# Designing a minibinder for a NifB/NifX family protein

The surface this binder covers is a strand and its neighbouring helices, where exposed hydrophobic side chains lie among lysines and acidic residues. It belongs to a NifB/NifX family molybdenum-iron cluster-binding protein from Treponema sp.

Target sequence: MSYKIAVASSDGLIVDGHFGATDAFEIYEVNEEGFSKLESRTIEVPSDGEKKEVKADTRCGCGCAGFIPYKIEALKDCKAVLCARIGPGAKQQLERSGITAFDVVCKIDEALEKISTFYKKSKL

Starting binder, 63 residues: SEEEMYEFYAKSSSSSLLLDLYIRYRIIRQMERRGASPERIRYMKRMYYEYYRRYLAARAAAQ

This is the structural model for those sequences.
């Protein structure tokens, strides 16, 4: 049985991306044999969904936060997301959708090894 | 900041137990939210506390 983990990484080595600001995710496949990168998945948003009326909220101030539902839909085939930072609202939306958020800064392969090892134990 | 991220990264191999504990915590919390069986949750928590004891032992040995 295999599953997918989406990783926010700018260099393909370190988990360093902010979930709300990242427009592309490195998708990894994980199985009993290990893990390997499947693709880079770019999140496409509707062009008519642009934030033309956006008054930047002084706390966030970034239009990328408005695309969270689209990101979650684009990643719904994933069991989990690895990112360096994630807003509490986005984290809650991911988790309600059945996607576990791992907000850590570390090597991708180290995180995937630890995640897969513990998930393997959960199957008992 | 980028420097803070590199410091965390540089310490990951020496702090890999903390990363492991956080990952295990996140998995268990999601299982609880999804209503996984209490027996499975108890098993997973036992595995977490086993690893937590490893962390405490490693920290004590470093003093």
């Amino acid at each position: 049985m295999s599953y997918k983990i989406a990783v926010a990484s700018s260099d393909g080595l370190i988990v360093d991306g902010h979930f709300g600001a990242t427009d592309a995710f490195e998708i990894y496949e994980v199985n009993e044999e290990g893990f390997s990168k499947l693709e880079s998945r770019t999140i496409e948003v509707p062009s008519d969904g642009e934030k033309k009326e956006v008054k930047a909220d002084t706390r966030c101030g970034c239009g990328c936060a408005g695309f969270i539902p689209y990101k979650i839909e684009a990643l719904k085939d994933c069991k989990a997301v690895l990112c360096a930072r994630i807003g509490p609202g986005a984290k809650q939306q991911l988790e309600r959708s059945g996607i576990t958020a791992f907000d850590v800064v570390c090597k991708i392969d180290e995180a995937l090894e630890k995640i897969s090892t513990f998930y393997k134990k959960s199957k008992l | 900041s980028e420097e803070e991220m590199y410091e965390f990264y540089a310490k990951s191999s020496s702090s890999s137990l903390l990363l492991d504990l956080y990952i295990r915590y996140r998995i268990i919390r999601q299982m609880e939210r999804r209503g996984a069986s209490p027996e499975r949750i108890r098993y997973m928590k036992r595995m977490y506390y086993e690893y937590y004891r490893r962390y405490l032992a490693a920290r004590a040995a470093a003093q």

The binder's first helix lies across the target's Phe102, Val104, Ile115 and Phe118, while its second reaches the target's C-terminal end. All structures and binding effects here are computed, and none is measured. Each design is compared with its parent, the best design up to that point.

## 1. S12R and I28G

Do S12R and I28G together improve, impair or maintain binding?

They likely impair it severely. In the parent's first helix, Ile28 rests against the target's Phe118, while Ser12 has no lasting contact. Glycine removes that side chain and may loosen the helix, but the variant cannot be placed reliably, and neither mutation can be blamed alone.

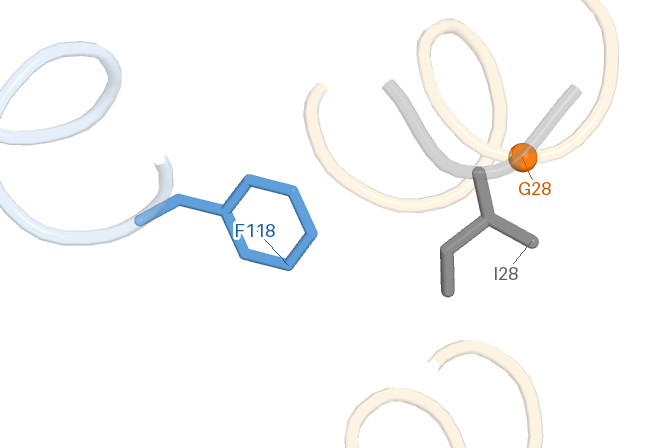
I28G beside the target's Phe118, with the old side chain gray, the new residue orange and the target's residues blue. The close-ups each come from a single predicted structure, whose polar contacts are dashed; the text follows the consensus of the predictions, so the two can differ.

## 2. F8M and I23Q

With F8M and I23Q, does the binder hold more tightly or more loosely?

Far more loosely, by prediction, with no dependable bound arrangement. In the parent's first helix, Phe8 makes no steady contact, but Ile23 nestles against the target's Phe102, Lys114 and Ile115. A polar amide plausibly suits that greasy patch poorly, though F8M may contribute.

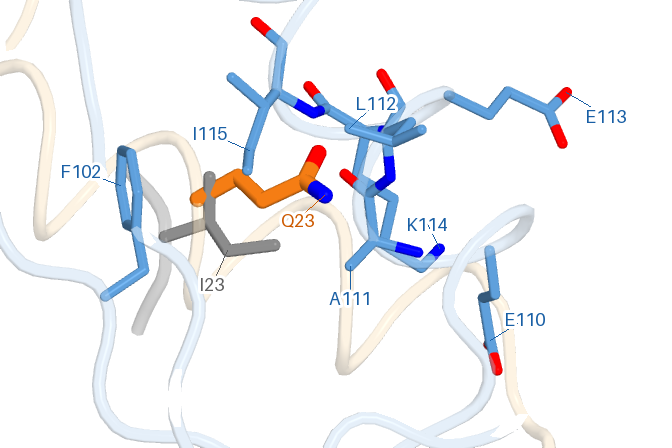
I23Q laid onto the earlier pose, near the target's Phe102, Lys114 and Ile115.

## 3. Y9M

Is Y9M affinity-enhancing, affinity-reducing or neutral?

It is predicted to be strongly affinity-reducing, and no trustworthy complex emerges. Tyr9, in the binder's first helix, has no stable target contact, so the contacts do not explain the loss.

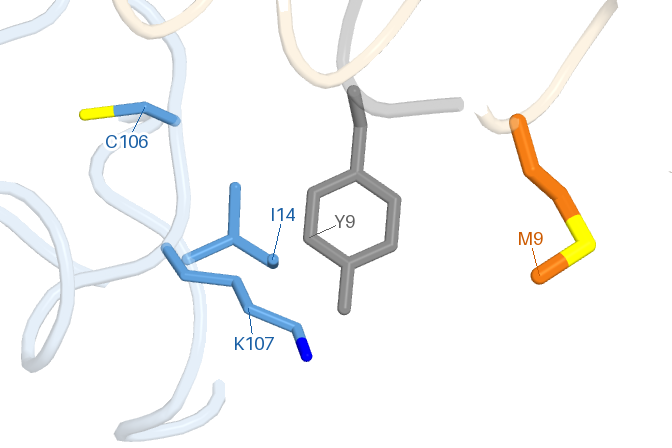
Y9M laid onto the earlier pose, with the target's Ile14, Cys106 and Lys107.

## 4. Y6K and R34Q

What do Y6K and R34Q do to binding?

They likely improve it, and both first-helix mutations carry forward. Position 6 stays unengaged, while Gln34 grazes the target's Gly98, as arginine does, and also Leu124. The target's Phe118 trades the binder's Ile28 for Asp20 and Ile23, and the binder's Gln30 shifts a hydrogen bond from the target's Glu95 backbone to Thr100. This resettling may explain the gain, but neither mutation is isolated.

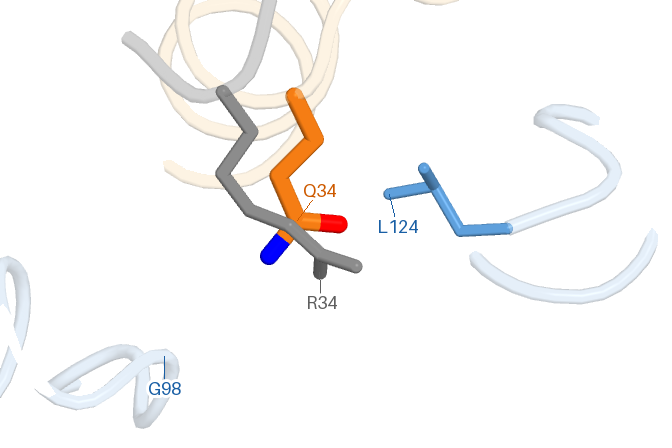
R34Q near the target's Gly98 and Leu124.

## 5. Q30N

Does Q30N make binding tighter or looser?

Much looser, in the prediction. From the first helix, Gln30 hydrogen-bonds to the target's Thr100 and Tyr119 and leans on Tyr119 and Leu124. Asparagine keeps only Thr100, suggesting that an amide one carbon shorter cannot bridge strand and helix.

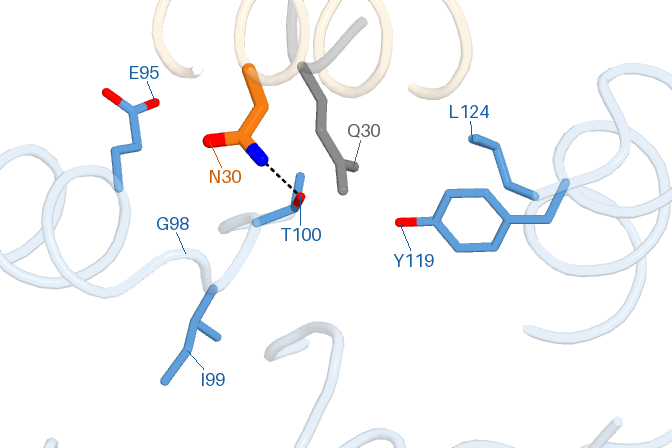
Q30N among the target's Thr100, Tyr119 and Leu124.

## 6. S1N and Q30M

How would you classify the effect of S1N with Q30M?

The pair is predicted to reduce affinity. The binder's N-terminal residue has no steady contact either way. Met30 lies against the target's Glu95, Gly98 and Thr100 but lacks glutamine's hydrogen bonds, a plausible cause that this pair does not isolate.

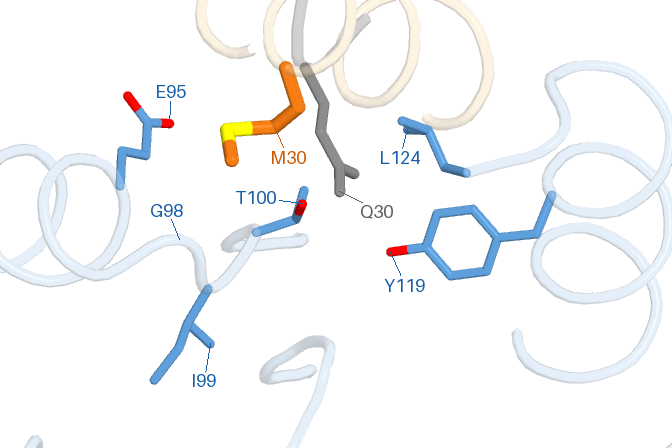
Q30M with the target's Glu95, Gly98, Thr100 and Tyr119.

## 7. I27L and R33D

Will I27L and R33D help binding, harm it or leave it unchanged?

They likely harm it greatly, leaving no reliable pose. In the parent's first helix, Ile27 fits against the target's Phe102, Phe118 and Tyr119, while Arg33 forms a salt bridge with its Glu95 and a hydrogen bond with its Thr100. Aspartate could repel Glu95, and leucine's different branching could spoil the fit.

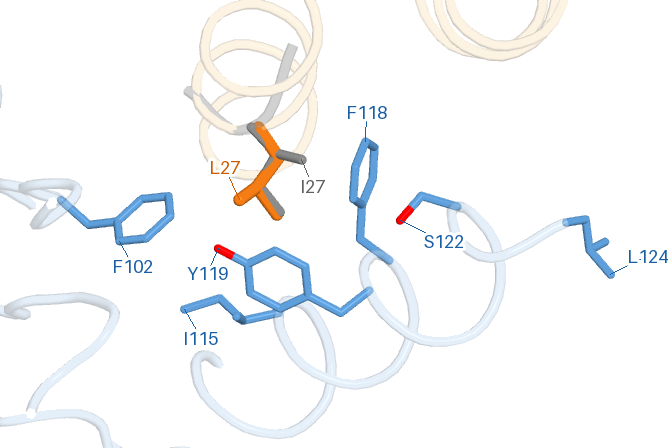
I27L facing the target's Phe102, Phe118 and Tyr119.

## 8. M47E

Would the M47E variant bind more tightly or more loosely than the parent?

More tightly, as modelled, so it becomes the parent. Met47, in the second helix, has no steady contact in the outgoing parent. Glutamate lies against the target's Lys121 and forms a salt bridge with it, which probably accounts for the gain.

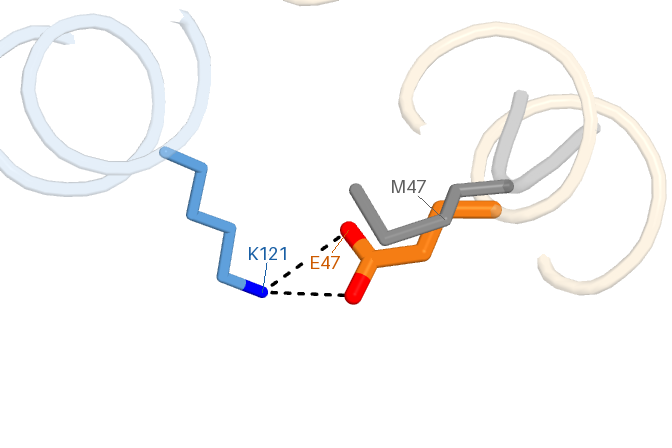
M47E beside the target's Lys121.

## 9. R24M

Does R24M count as enhancing, reducing or neutral?

It enhances predicted affinity and is kept. In the first helix, Arg24 touches the target's Phe118 but brings a positive charge near its Lys121. Methionine keeps the ring contact and presumably relieves the repulsion. The binder's Ser16, Arg26 and Tyr51 also gain contacts with the target's Lys114, Lys91 and Phe118, respectively.

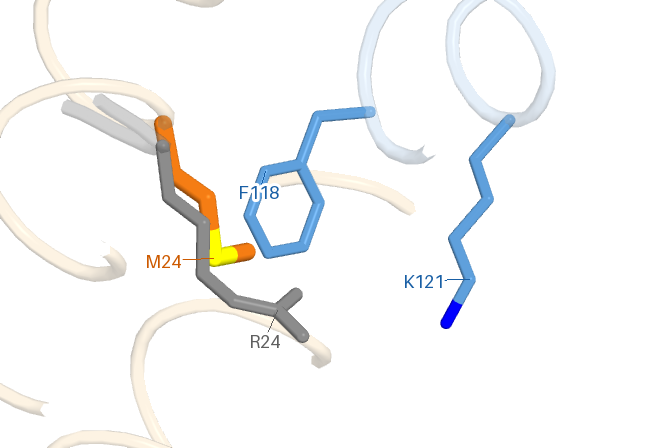
R24M with the target's Phe118 and Lys121.

## 10. M24Y

Does M24Y improve, impair or maintain binding?

It likely impairs it badly. Both side chains meet the target's Phe118, so the contacts alone give no reason. A bulky, rigid ring may fit this space less well than flexible methionine.

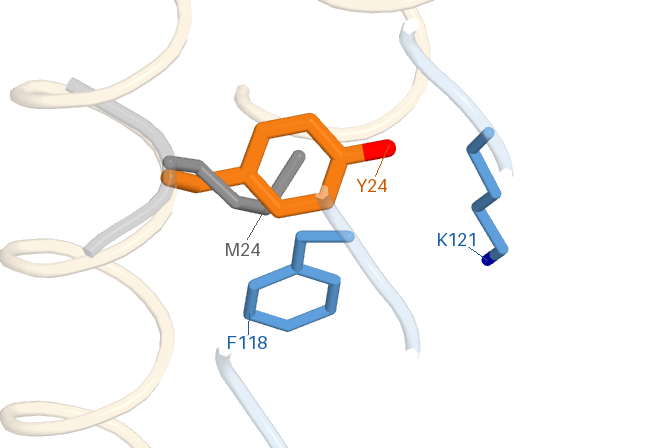
M24Y with the target's Phe118 and Lys121.

## 11. M44Y

Does M44Y tighten or loosen the binder's hold?

The computed hold is far looser. Tyrosine at this second-helix position meets the target's Lys121 and Ser122, just as methionine does, but the binder's Arg40 loses the target's Lys123. The larger ring may disturb the fit along this edge.

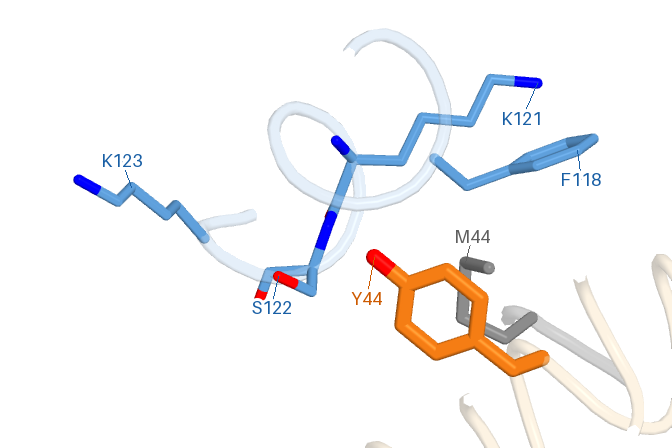
M44Y near the target's Lys121, Ser122 and Lys123.

## 12. S37D

Is S37D enhancing, reducing or neutral for affinity?

It is predicted to be neutral, and the parent stays. Neither serine nor aspartate in this binder loop engages the target steadily. The binder's Arg40 gains a hydrogen bond to the target's Lys121 backbone but approaches its positive Lys123, effects that may cancel.

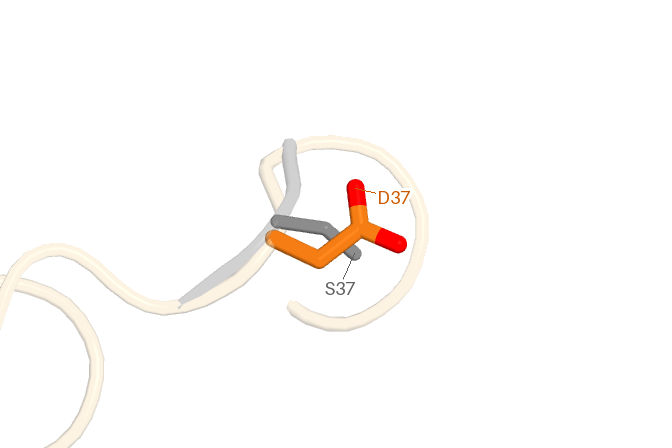
S37D, with no target residue close enough to draw.

## 13. D20M and Q30Y

How does binding fare with D20M and Q30Y?

It likely suffers greatly, and the binder's placement becomes uncertain. The parent's Asp20, in the first helix, touches the target's Phe118 and pairs with its Lys114. Methionine cannot make that salt bridge, and tyrosine may be too large to reproduce Gln30's hydrogen bonds. Either change could be responsible.

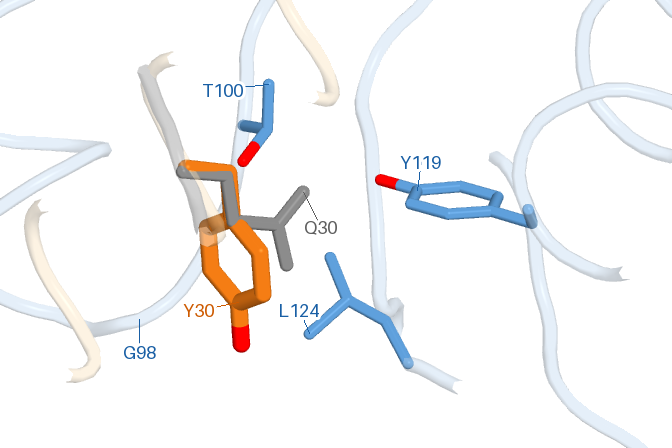
Q30Y laid onto the earlier pose, near the target's Thr100, Tyr119 and Leu124.

## 14. M44T

Is binding tighter or looser with M44T?

It is expected to be much looser. Met44 reaches the target's Lys121 and Ser122, whereas short, branched threonine only brushes Ser122. The binder's Gln30 also swaps its hydrogen bonds to the target's Thr100 and Tyr119 for one to the Glu95 backbone, suggesting that the disturbance spreads.

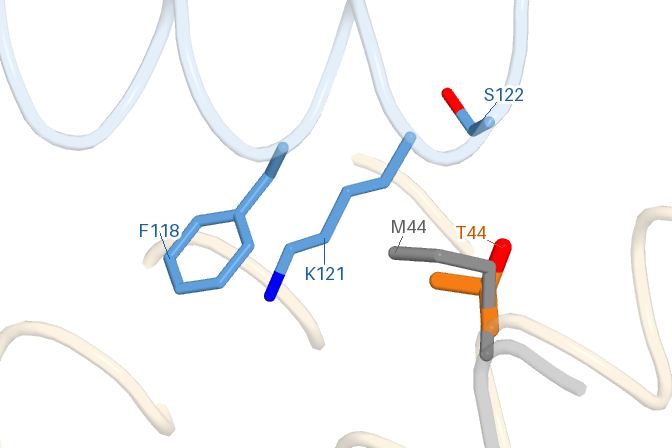
M44T near the target's Phe118, Lys121 and Ser122.

## 15. E47D and Y51W

Do E47D and Y51W together raise affinity, lower it or neither?

They lower predicted affinity. In the second helix, Asp47 retains the salt bridge to the target's Lys121, and Trp51, like tyrosine, contacts its Phe118. These unchanged partners leave the loss unexplained, although shorter reach or added bulk could matter.

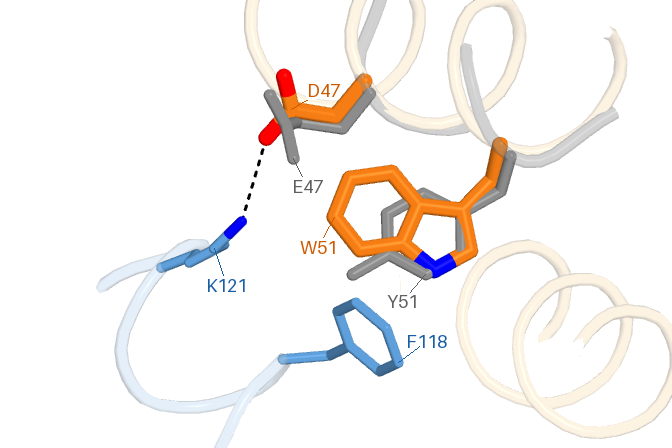
Y51W and E47D with the target's Phe118 and Lys121.

## 16. M24S

Does M24S strengthen, weaken or preserve binding?

It likely weakens it. Serine still touches the target's Phe118, but offers less nonpolar surface than methionine and probably covers the ring less well. The binder's Gln30 also stops resting against the target's Tyr119.

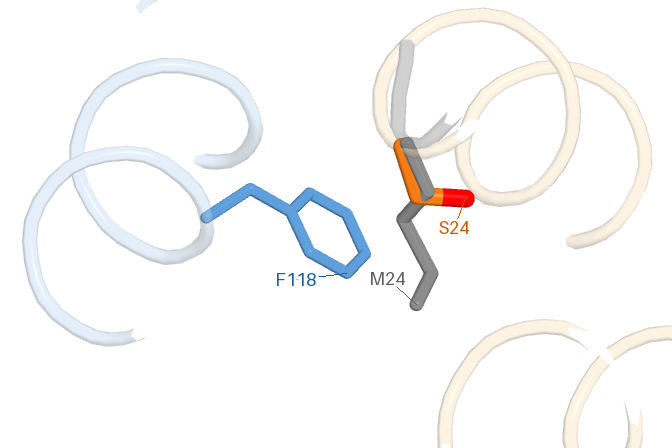
M24S beside the target's Phe118.

## 17. R26Y and I27T

Do R26Y and I27T give a tighter or a looser complex?

A far looser one is predicted. In the first helix, Tyr26 gains hydrogen bonds to the target's Lys91 and Asp103 but forfeits arginine's salt bridge to Glu95 and its bond to the Ala101 backbone. Thr27 keeps the target's Tyr119 but loses Phe102 and Phe118. Both sets of losses may contribute.

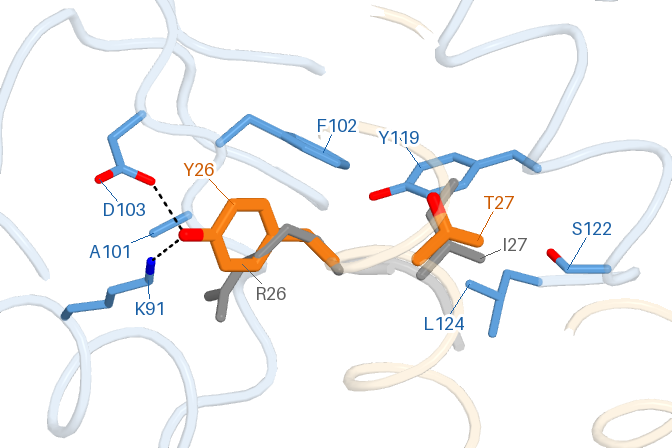
R26Y and I27T with the target's Lys91, Phe102, Asp103 and Tyr119.

## 18. K6M

Which describes K6M: enhancing, reducing or neutral?

Neutral is the prediction, so Lys6 stays. Neither side chain at this first-helix position holds a lasting target contact, which suggests that lysine's charge is dispensable here.

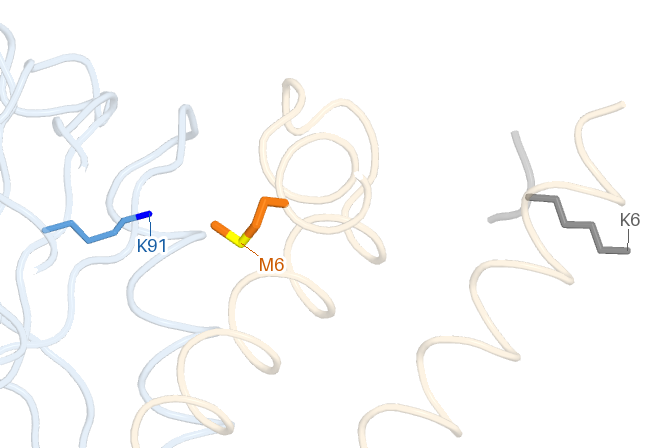
K6M, with the old binder laid onto the new pose and the target's Lys91 drawn.

## 19. Y43F

Does Y43F improve, impair or maintain binding?

It likely maintains it, and the parent is retained. Tyr43, in the second helix, leans on the target's Lys121, while phenylalanine only skims it. The hydroxyl appears to add little.

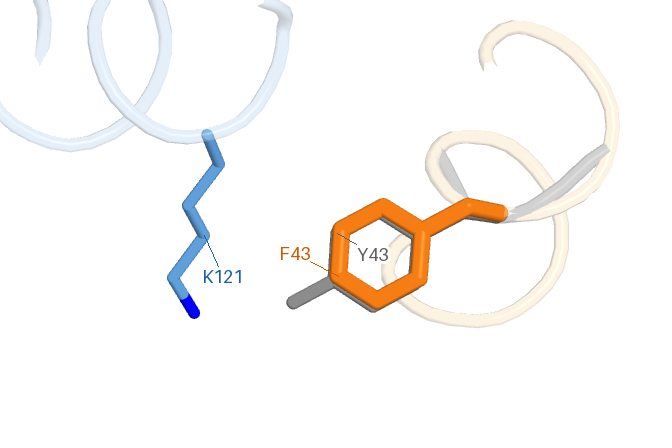
Y43F beside the target's Lys121.

## What does this target want from a binder?

The best overall is design 9, carrying Y6K, R24M, R34Q and M47E. It is predicted to bind far better than the start, with a confidently modelled interface.

Final sequence: SEEEMKEFYAKSSSSSLLLDLYIMYRIIRQMERQGASPERIRYMKREYYEYYRRYLAARAAAQ

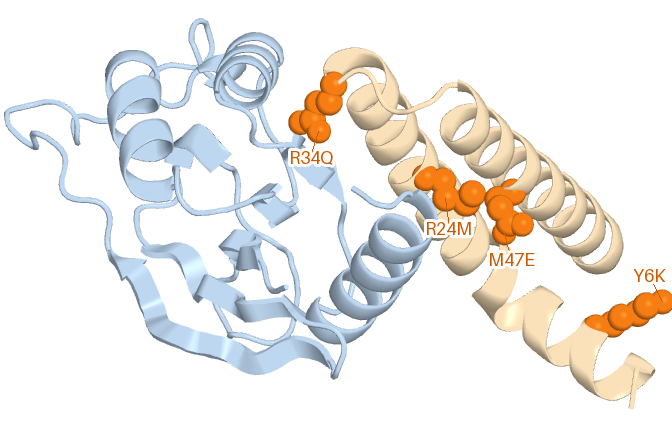
The final complex, with the target pale blue, the binder pale orange and side chains that differ from the start as orange spheres.

The predictions favor an aliphatic core, with the binder's Ile23, Met24 and Ile27 covering the target's aromatic patch around Phe102 and Phe118. Leu19 and Tyr22 extend that cover to the target's Val104, though neither is varied. At binder positions 24 and 44, flexible methionine fares better than either tyrosine or a small polar residue.

Around the core, they favor polar side chains of suitable charge and reach. The binder's Gln30 spans the target's Thr100 and Tyr119, and Glu47 pairs with the target's Lys121. The binder's Asp20 pairs with the target's Lys114, and Arg26 and Arg33 with the target's Glu95, although these three are changed only alongside other mutations.

The predictions argue against polar residues in the core, positive charge at binder position 24, and shortening Gln30. Binder positions 6, 37 and 43 tolerate the changes tried, but Tyr9 shows that a residue without a steady target contact is not always safe to replace.